Q: A lone histidine sits among the lysines and small hydrophobic side chains of this mostly helical site on ribosome hibernation promoting factor, from Gammaproteobacteria.

The target is: MKIRISGHHVEITEGIKQSIENKFAKISKHYPSIMAIDSTITVEPHQQKLEVTTHYEGTKVTVNASDKQLYAAIAKVAKKLQVALARRKGVLSAKLNEKYVVKQSNLYQPA

The starting minibinder, 81 residues long, is: PSLYEFVWSLVEIAFVTDTDDPDEIAERLIRAFVRVGGFSERTARRMVRRIREAAANPEDGSGELDVLEFIDVTVDLIAEQ

Here is the predicted structure of the unmutated complex.
């Protein structure tokens, strides 16, 4: 997985790069098919914004977060990405089916 | 609300929230278990305590519960009731 980072009105320091890589580490563990994550940081007078885009199973997933503090915005956007990917993967539906309805037999259906 | 909708509301509280204070998040989760989930306050507090214990002692050594782990723990806890 490649993590690509761009900045508007901010220099991408090693500290910023490391923070993003650390916060996205579990995403590569759970979503090994994701080839790249694109992060754009925009600094404005009153907020730090992140937009993060990736592709999962042929679908584009984009999330946004902002905060007065950059590292807080990074933490927020990483959590939002995890939620969006979990929804796309259907993890909750699969877990609920396993716990509550998976015992329904795959009975053959006569035509 | 359906169980599916309820569990997603818990995910939103835990991960998409305006606070990162773990005690405030825990109280919001307790309220959701009681008001939306229909659990007693005692049961809700016990379930949230177990979620926090799972977050403090992750089996993969990561130091925090991620969304997938949270869903897994939370659904198992609800199913135990």
């Amino acid at each position: 997985m490649k993590i690509r980072i761009s900045g508007h009105h901010v220099e991408i320091t090693e500290g910023i790069k490391q923070s993003i890589e650390n916060k996205f580490a579990k995403i590569s563990k759970h979503y090994p098919s994701i080839m790249a994550i694109d992060s754009t940081i925009t600094v404005e007078p009153h907020q730090q914004k992140l937009e993060v885009t990736t592709h999962y199973e042929g679908t584009k997933v984009t999330v946004n977060a902002s905060d007065k503090q950059l590292y807080a915005a990074i933490a927020k956007v990483a959590k939002k990405l995890q939620v969006a990917l979990a929804r796309r993967k259907g993890v909750l539906s699969a877990k609920l089916n396993e716990k509550y309805v998976v015992k329904q037999s795959n009975l053959y259906q006569p035509a | 609300p359906s169980l599916y909708e309820f569990v997603w509301s818990l995910v939103e509280i835990a991960f998409v929230t305006d606070t990162d204070d773990p005690d405030e998040i825990a109280e919001r989760l307790i309220r959701a278990f009681v008001r939306v989930g229909g659990f007693s306050e005692r049961t809700a507090r016990r379930m949230v305590r177990r979620i926090r214990e799972a977050a403090a002692n992750p089996e993969d050594g990561s130091g925090e519960l991620d969304v997938l782990e949270f869903i897994d723990v939370t659904v198992d806890l609800i199913a135990e009731q």

What evidence is there on how substitutions in the binder fare?

A: Structures and outcomes alike are computed predictions, with nothing measured. Each step builds on the best design so far and is compared with it.

Q: Are tryptophan 8 to leucine, valine 16 to tyrosine and leucine 68 to asparagine likely to strengthen binding?

A: No, they are probably neutral, so the start stays. In the binder's helix 1, Leu8 only grazes target Arg87 and Leu92, while Tyr16 keeps valine's partners. Leu8 and helix 4's Asn68 both lose target Ala86. New salt bridges elsewhere, to target Lys26 and Lys29, may compensate.

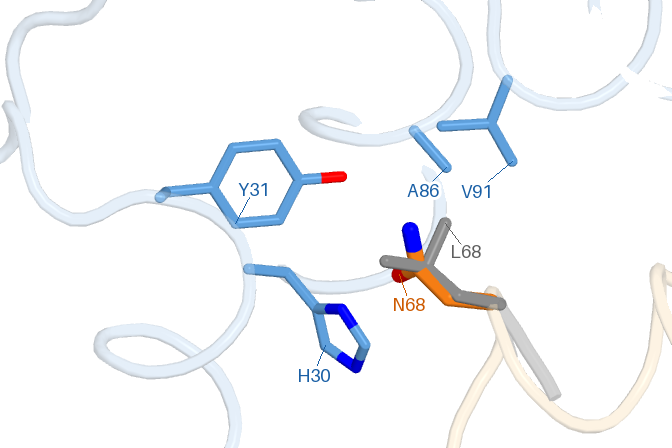
Leucine 68 to asparagine, old side chain gray and new orange, with target His30, Ala86 and Val91 in blue. Here and below, any dashes link polar atoms that lie close in one sampled model; the text goes by what most predictions agree on, which may be fewer bonds.

Q: Would tyrosine 4 to isoleucine, aspartate 60 to glutamine and isoleucine 71 to serine be expected to raise or lower binding?

A: Lower it greatly, most likely, and no reliable placement emerges. Binder Tyr4 lies against target Leu92 and Leu96, and Ile71 against target Val91 and Leu92. Small, polar serine may leave that hydrophobic patch uncovered.

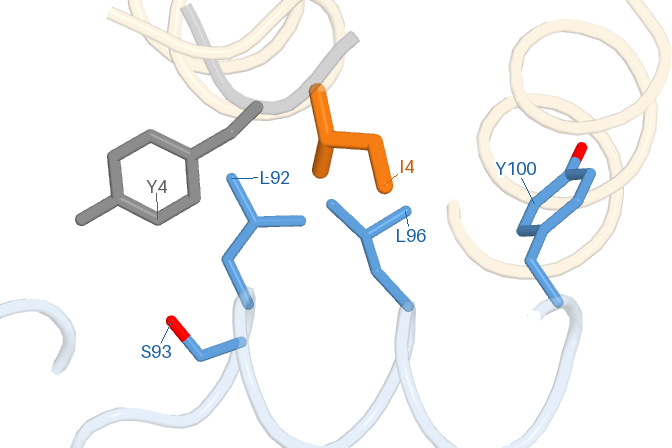
Tyrosine 4 to isoleucine, overlaid on the earlier pose, near target Leu92 and Leu96.

Q: Do aspartate 66 to asparagine, leucine 68 to methionine and aspartate 72 to arginine improve complementarity?

A: No, predicted binding worsens. Binder Asn66 keeps the hydrogen bond to target His30, and Met68 reaches target Tyr31 and Lys89. But Arg72 replaces a salt bridge to target Lys95 with a pairing of like charges, a plausible cost.

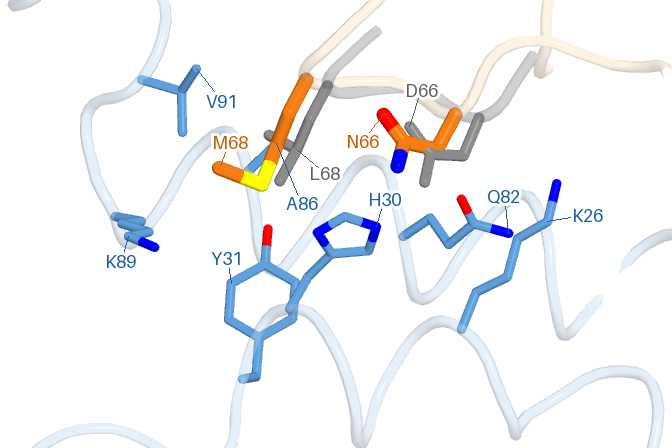
Leucine 68 to methionine and aspartate 66 to asparagine, near target His30, Tyr31 and Lys89.

Q: Are valine 11 to leucine, phenylalanine 15 to arginine, leucine 68 to valine and aspartate 72 to phenylalanine likely to help?

A: No, they are predicted to weaken binding severely, leaving the binder's position uncertain. Arg15 would bring positive charge beside target Lys79, and Phe72 cannot form a salt bridge with target Lys95.

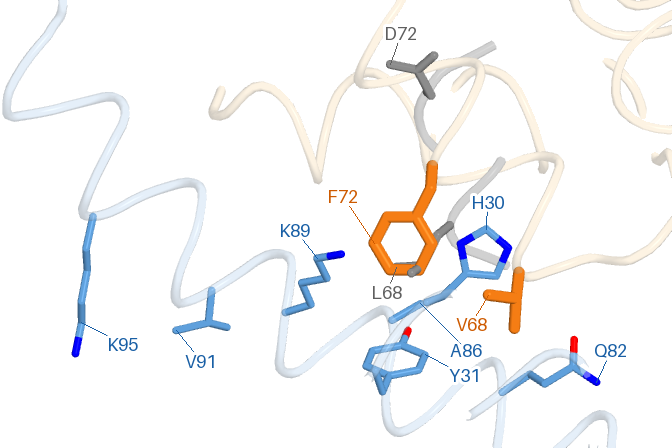
Leucine 68 to valine and aspartate 72 to phenylalanine, with target His30, Val91 and Lys95.

Q: Which way would leucine 3 to tryptophan, valine 16 to isoleucine, leucine 65 to glutamine and isoleucine 71 to threonine move predicted binding?

A: Far down, most likely, with no dependable complex. Threonine may cover target Val91 and Leu92 poorly, or tryptophan may crowd target Leu96 and Tyr100.

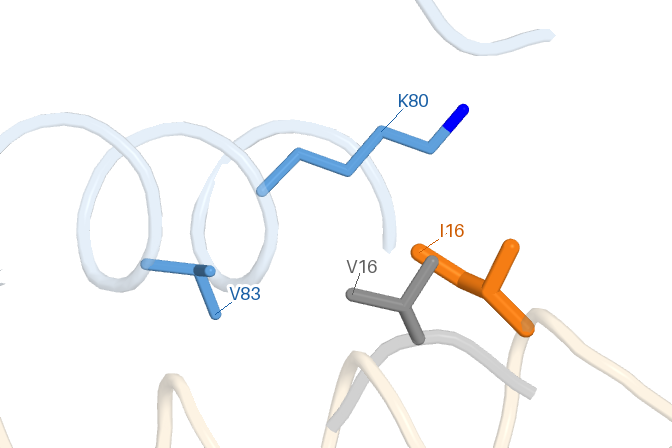
Valine 16 to isoleucine, overlaid on the earlier pose, near target Lys80 and Val83.

Q: Do glutamate 24 to leucine, leucine 68 to valine and isoleucine 78 to leucine improve the fit?

A: Yes, predicted binding improves greatly, and all three carry forward. Binder Val68 keeps target His30 and Val91 but leaves Ala86. Its shorter side chain may let helix 4 settle better, since binder Glu69 gains a salt bridge to target Lys29 and binder Ile71 meets target Lys95. Leu24, in helix 2, and Leu78 make little or no contact, but could contribute indirectly.

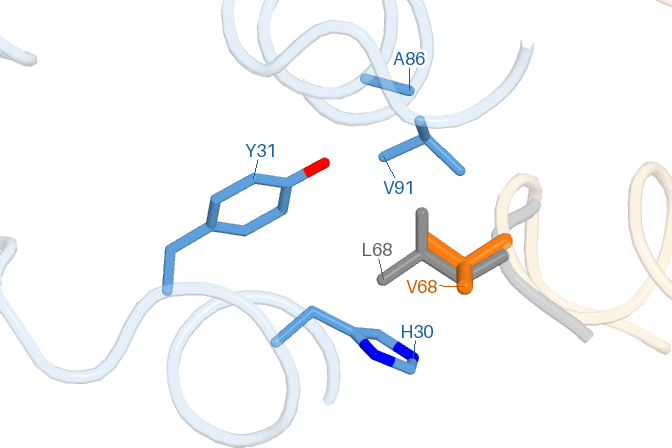
Leucine 68 to valine, with target His30, Ala86 and Val91.

Q: Are threonine 17 to serine, valine 67 to alanine and leucine 78 to isoleucine likely to strengthen binding?

A: Yes, likely, and they are kept, restoring the original Ile78. In helix 4, Ala67 retains the backbone hydrogen bond to target Gln82 and still rests against Gln82 and Val83, so a methyl group seems sufficient. Binder Asp60 gains a salt bridge to target Lys29, while Ser17 has no lasting contact. No substitution can be credited alone.

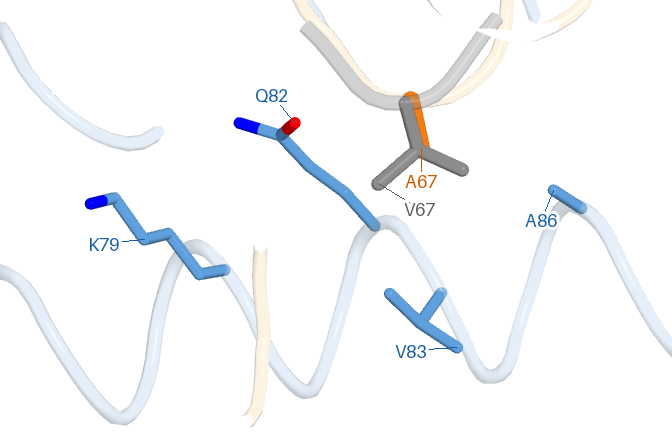
Valine 67 to alanine, beside target Gln82 and Val83.

Q: Would tyrosine 4 to arginine, leucine 65 to tyrosine and alanine 67 to glutamate be expected to raise or lower binding?

A: Lower it sharply, most likely, and the binder cannot be placed with confidence. Glutamate may be too long and charged for alanine's spot against target Gln82 and Val83.

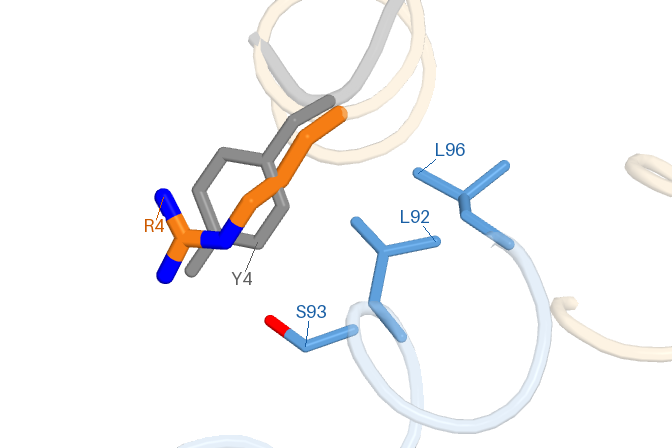
Tyrosine 4 to arginine, overlaid on the earlier pose, near target Leu92, Ser93 and Leu96.

Q: Do phenylalanine 15 to tryptophan, valine 16 to isoleucine, valine 75 to isoleucine and alanine 79 to glycine improve complementarity?

A: No, computed binding is far worse. Binder Trp15 keeps its partners, but Ile75 trades target Lys99 for Leu92, and Gly79 loses the backbone hydrogen bond to target Tyr100. The salt bridge from binder Asp76 to target Lys95 also goes. Flexible glycine may loosen the end of helix 4.

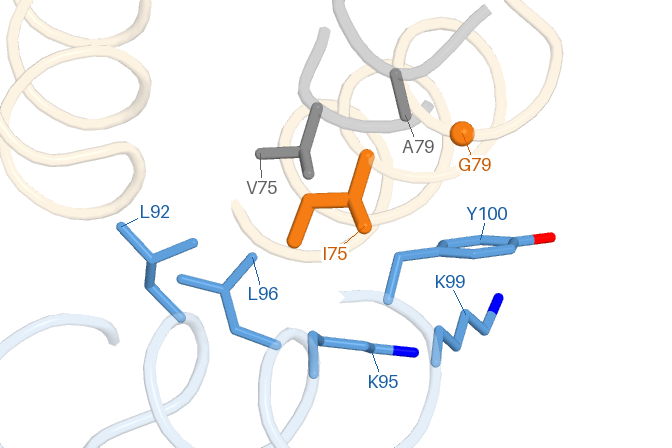
Valine 75 to isoleucine and alanine 79 to glycine, near target Lys95, Lys99 and Tyr100.

Q: Are phenylalanine 15 to tyrosine, leucine 65 to asparagine and alanine 79 to leucine likely to tighten binding?

A: No, they probably weaken it. Binder Tyr15 still covers target Lys79 and Val83, and Asn65 remains peripheral. Binder Leu79 and Leu3 both lose target Tyr100, suggesting that added bulk disturbs this end of the interface.

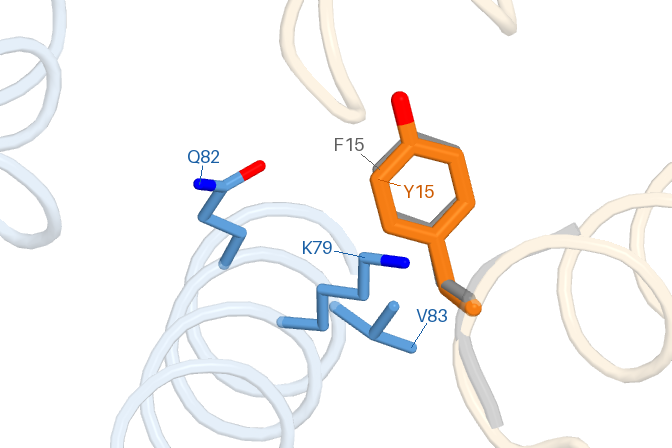
Phenylalanine 15 to tyrosine, beside target Lys79, Gln82 and Val83.

Q: Would predicted binding rise or fall with tyrosine 4 to valine, aspartate 66 to glutamine and aspartate 76 to glutamine?

A: Fall a long way, most likely. Binder Val4 keeps tyrosine's partners, but Gln66 loses the hydrogen bond to target His30, and Gln76 the salt bridges to target Lys95 and Lys99. Removing acids probably suits this basic surface poorly.

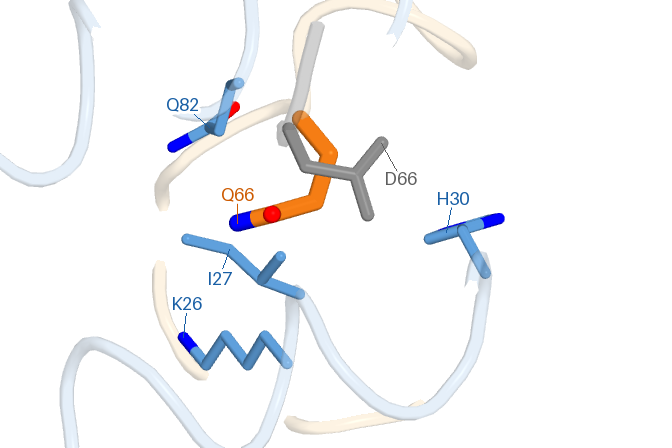
Aspartate 66 to glutamine, beside target Lys26 and His30.

Q: Do tyrosine 4 to phenylalanine, aspartate 66 to lysine, valine 68 to isoleucine and aspartate 72 to asparagine improve the fit?

A: No, modelled binding worsens greatly, without a trustworthy arrangement. Binder Lys66 may repel target Lys26, and Asn72 lacks the charge to pair with target Lys95.

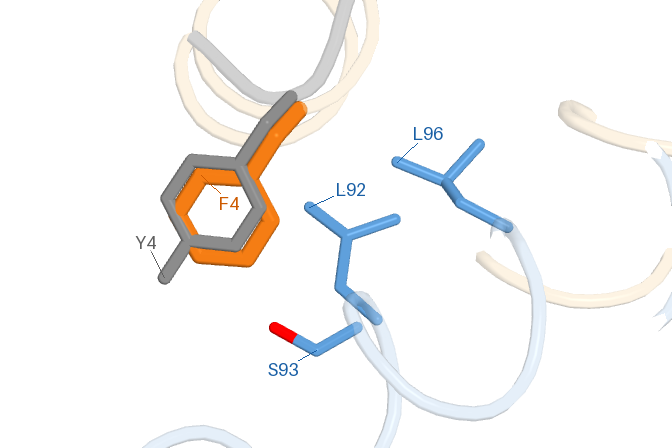
Tyrosine 4 to phenylalanine, overlaid on the earlier pose, near target Leu92 and Leu96.

Q: Are valine 16 to isoleucine, alanine 67 to proline and valine 68 to glutamate likely to strengthen binding?

A: No, they are probably neutral, and are not kept. Binder Ile16 reaches target Lys80, and Glu68 adds a hydrogen bond to target Tyr31 and a salt bridge to target Lys89. Proline, having no amide hydrogen, loses the backbone bond to target Gln82, perhaps cancelling those gains.

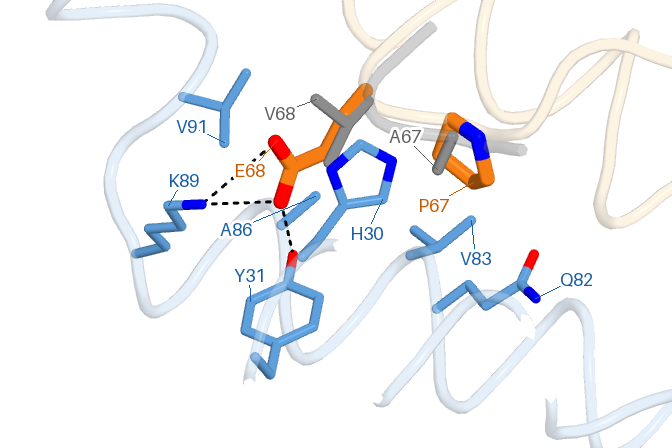
Valine 68 to glutamate and alanine 67 to proline, near target Tyr31, Gln82 and Lys89.

Q: Would tyrosine 4 to glutamate, valine 16 to leucine, phenylalanine 39 to leucine and proline 58 to alanine be expected to raise or lower binding?

A: Raise it, most likely, and all four carry forward. Binder Glu4 still lies along target Leu92 and Leu96, and its charge may suit the basic surroundings. The longer Leu16 touches target Lys80 as well as Val83, and binder Trp8 regains target Ala86. Leu39 and Ala58, in binder loops, have no stable contacts to explain any contribution.

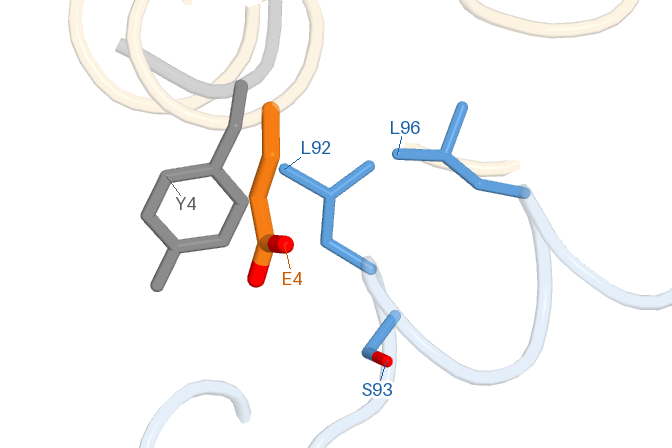
Tyrosine 4 to glutamate, beside target Leu92, Ser93 and Leu96.

Q: Do glutamate 4 to lysine, leucine 39 to tyrosine and isoleucine 78 to methionine improve complementarity?

A: No, predicted binding is about unchanged, so none is kept. Binder Lys4 holds the same target leucines and adds a hydrogen bond to target Ser93, while the others make little or no contact. Charge at position 4 therefore seems not to be decisive.

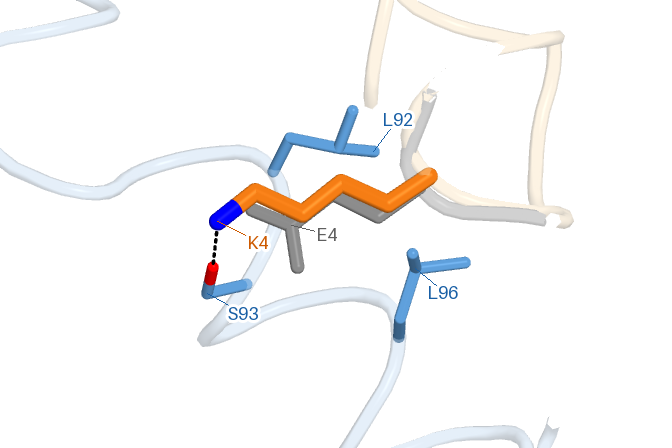
Glutamate 4 to lysine, beside target Leu92, Ser93 and Leu96.

Q: Are aspartate 66 to asparagine, alanine 67 to glutamate and glutamate 69 to arginine likely to help?

A: No, they are expected to weaken binding greatly. Binder Asn66 only brushes target His30, Glu67 loses the backbone bond to target Gln82, and Arg69 forfeits salt bridges to target Lys26 and Lys29. Binder Phe15 also leaves target Lys79 and Val83, suggesting a wider shift.

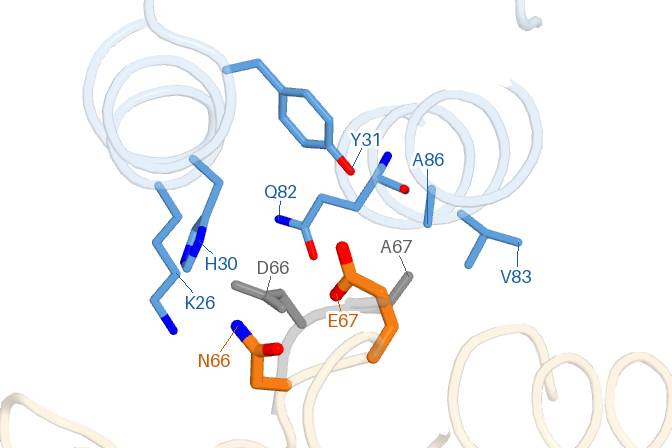
Alanine 67 to glutamate and aspartate 66 to asparagine, near target Lys26, His30 and Gln82.

Q: Which way would leucine 3 to phenylalanine, phenylalanine 15 to histidine, valine 68 to isoleucine and valine 75 to tyrosine move predicted binding?

A: Steeply down, most likely. Binder His15 loses target Lys79, and Tyr75 loses target Lys99. The backbone bond to target Gln82 and binder Asp76's bridge to target Lys95 also disappear, so larger side chains may be displacing helix 4.

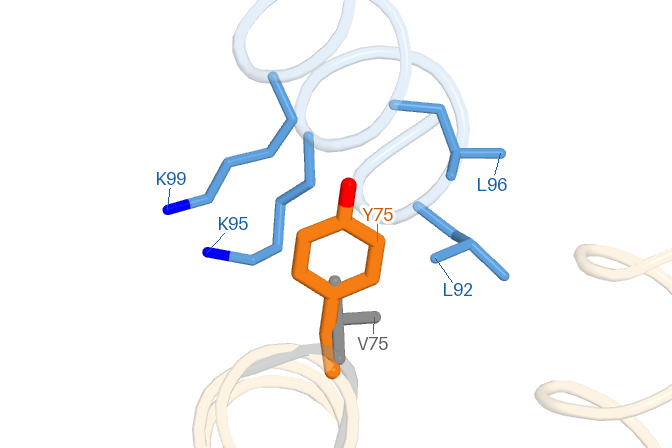
Valine 75 to tyrosine, near target Lys95, Leu96 and Lys99.

Q: Which design comes out best overall?

A: The one from step 14: PSLEEFVWSLVEIAFLSDTDDPDLIAERLIRAFVRVGGLSERTARRMVRRIREAAANAEDGSGELDAVEFIDVTVDLIAEQ

It differs from the start at Glu4, Leu16, Ser17, Leu24, Leu39, Ala58, Ala67 and Val68. It is predicted to bind far better, with a confidently modelled interface.

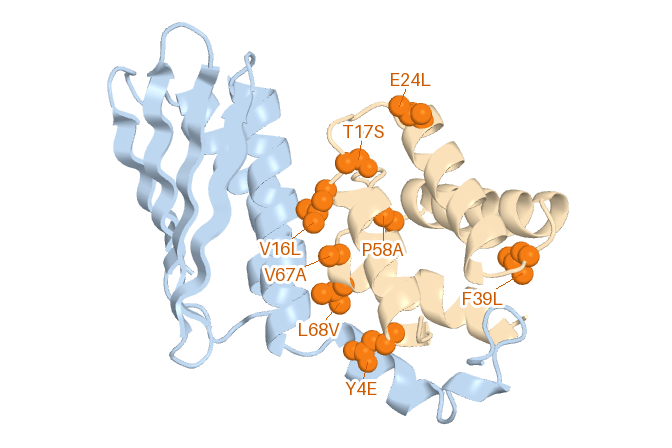
The final complex, target pale blue and binder pale orange, with side chains that differ from the start as orange spheres.

Q: What does this target want from a binder?

A: The predictions favor a hydrophobic center edged with acids. In helix 1, binder Val11, Phe15 and Leu16 cover target Val83, while binder Val7 and Trp8 meet target Leu92. In helix 4, compact Ala67 and Val68 sit against target Gln82 and His30 respectively, and aliphatic Ile71 and Val75 follow target Val91, Leu92 and Leu96. Around them, binder Asp66 hydrogen-bonds to target His30, binder Glu69 pairs with target Lys26 and Lys29, and binder Asp72 and Asp76 engage target Lys95, the latter also Lys99. Binder position 4 accepts either charge.

Because the substitutions come in groups, the cautions are inferences. The predictions favor keeping those acids, Phe15 and the backbone bond to target Gln82, and avoiding small polar residues at binder position 71, glutamate at 67 and extra bulk at 75.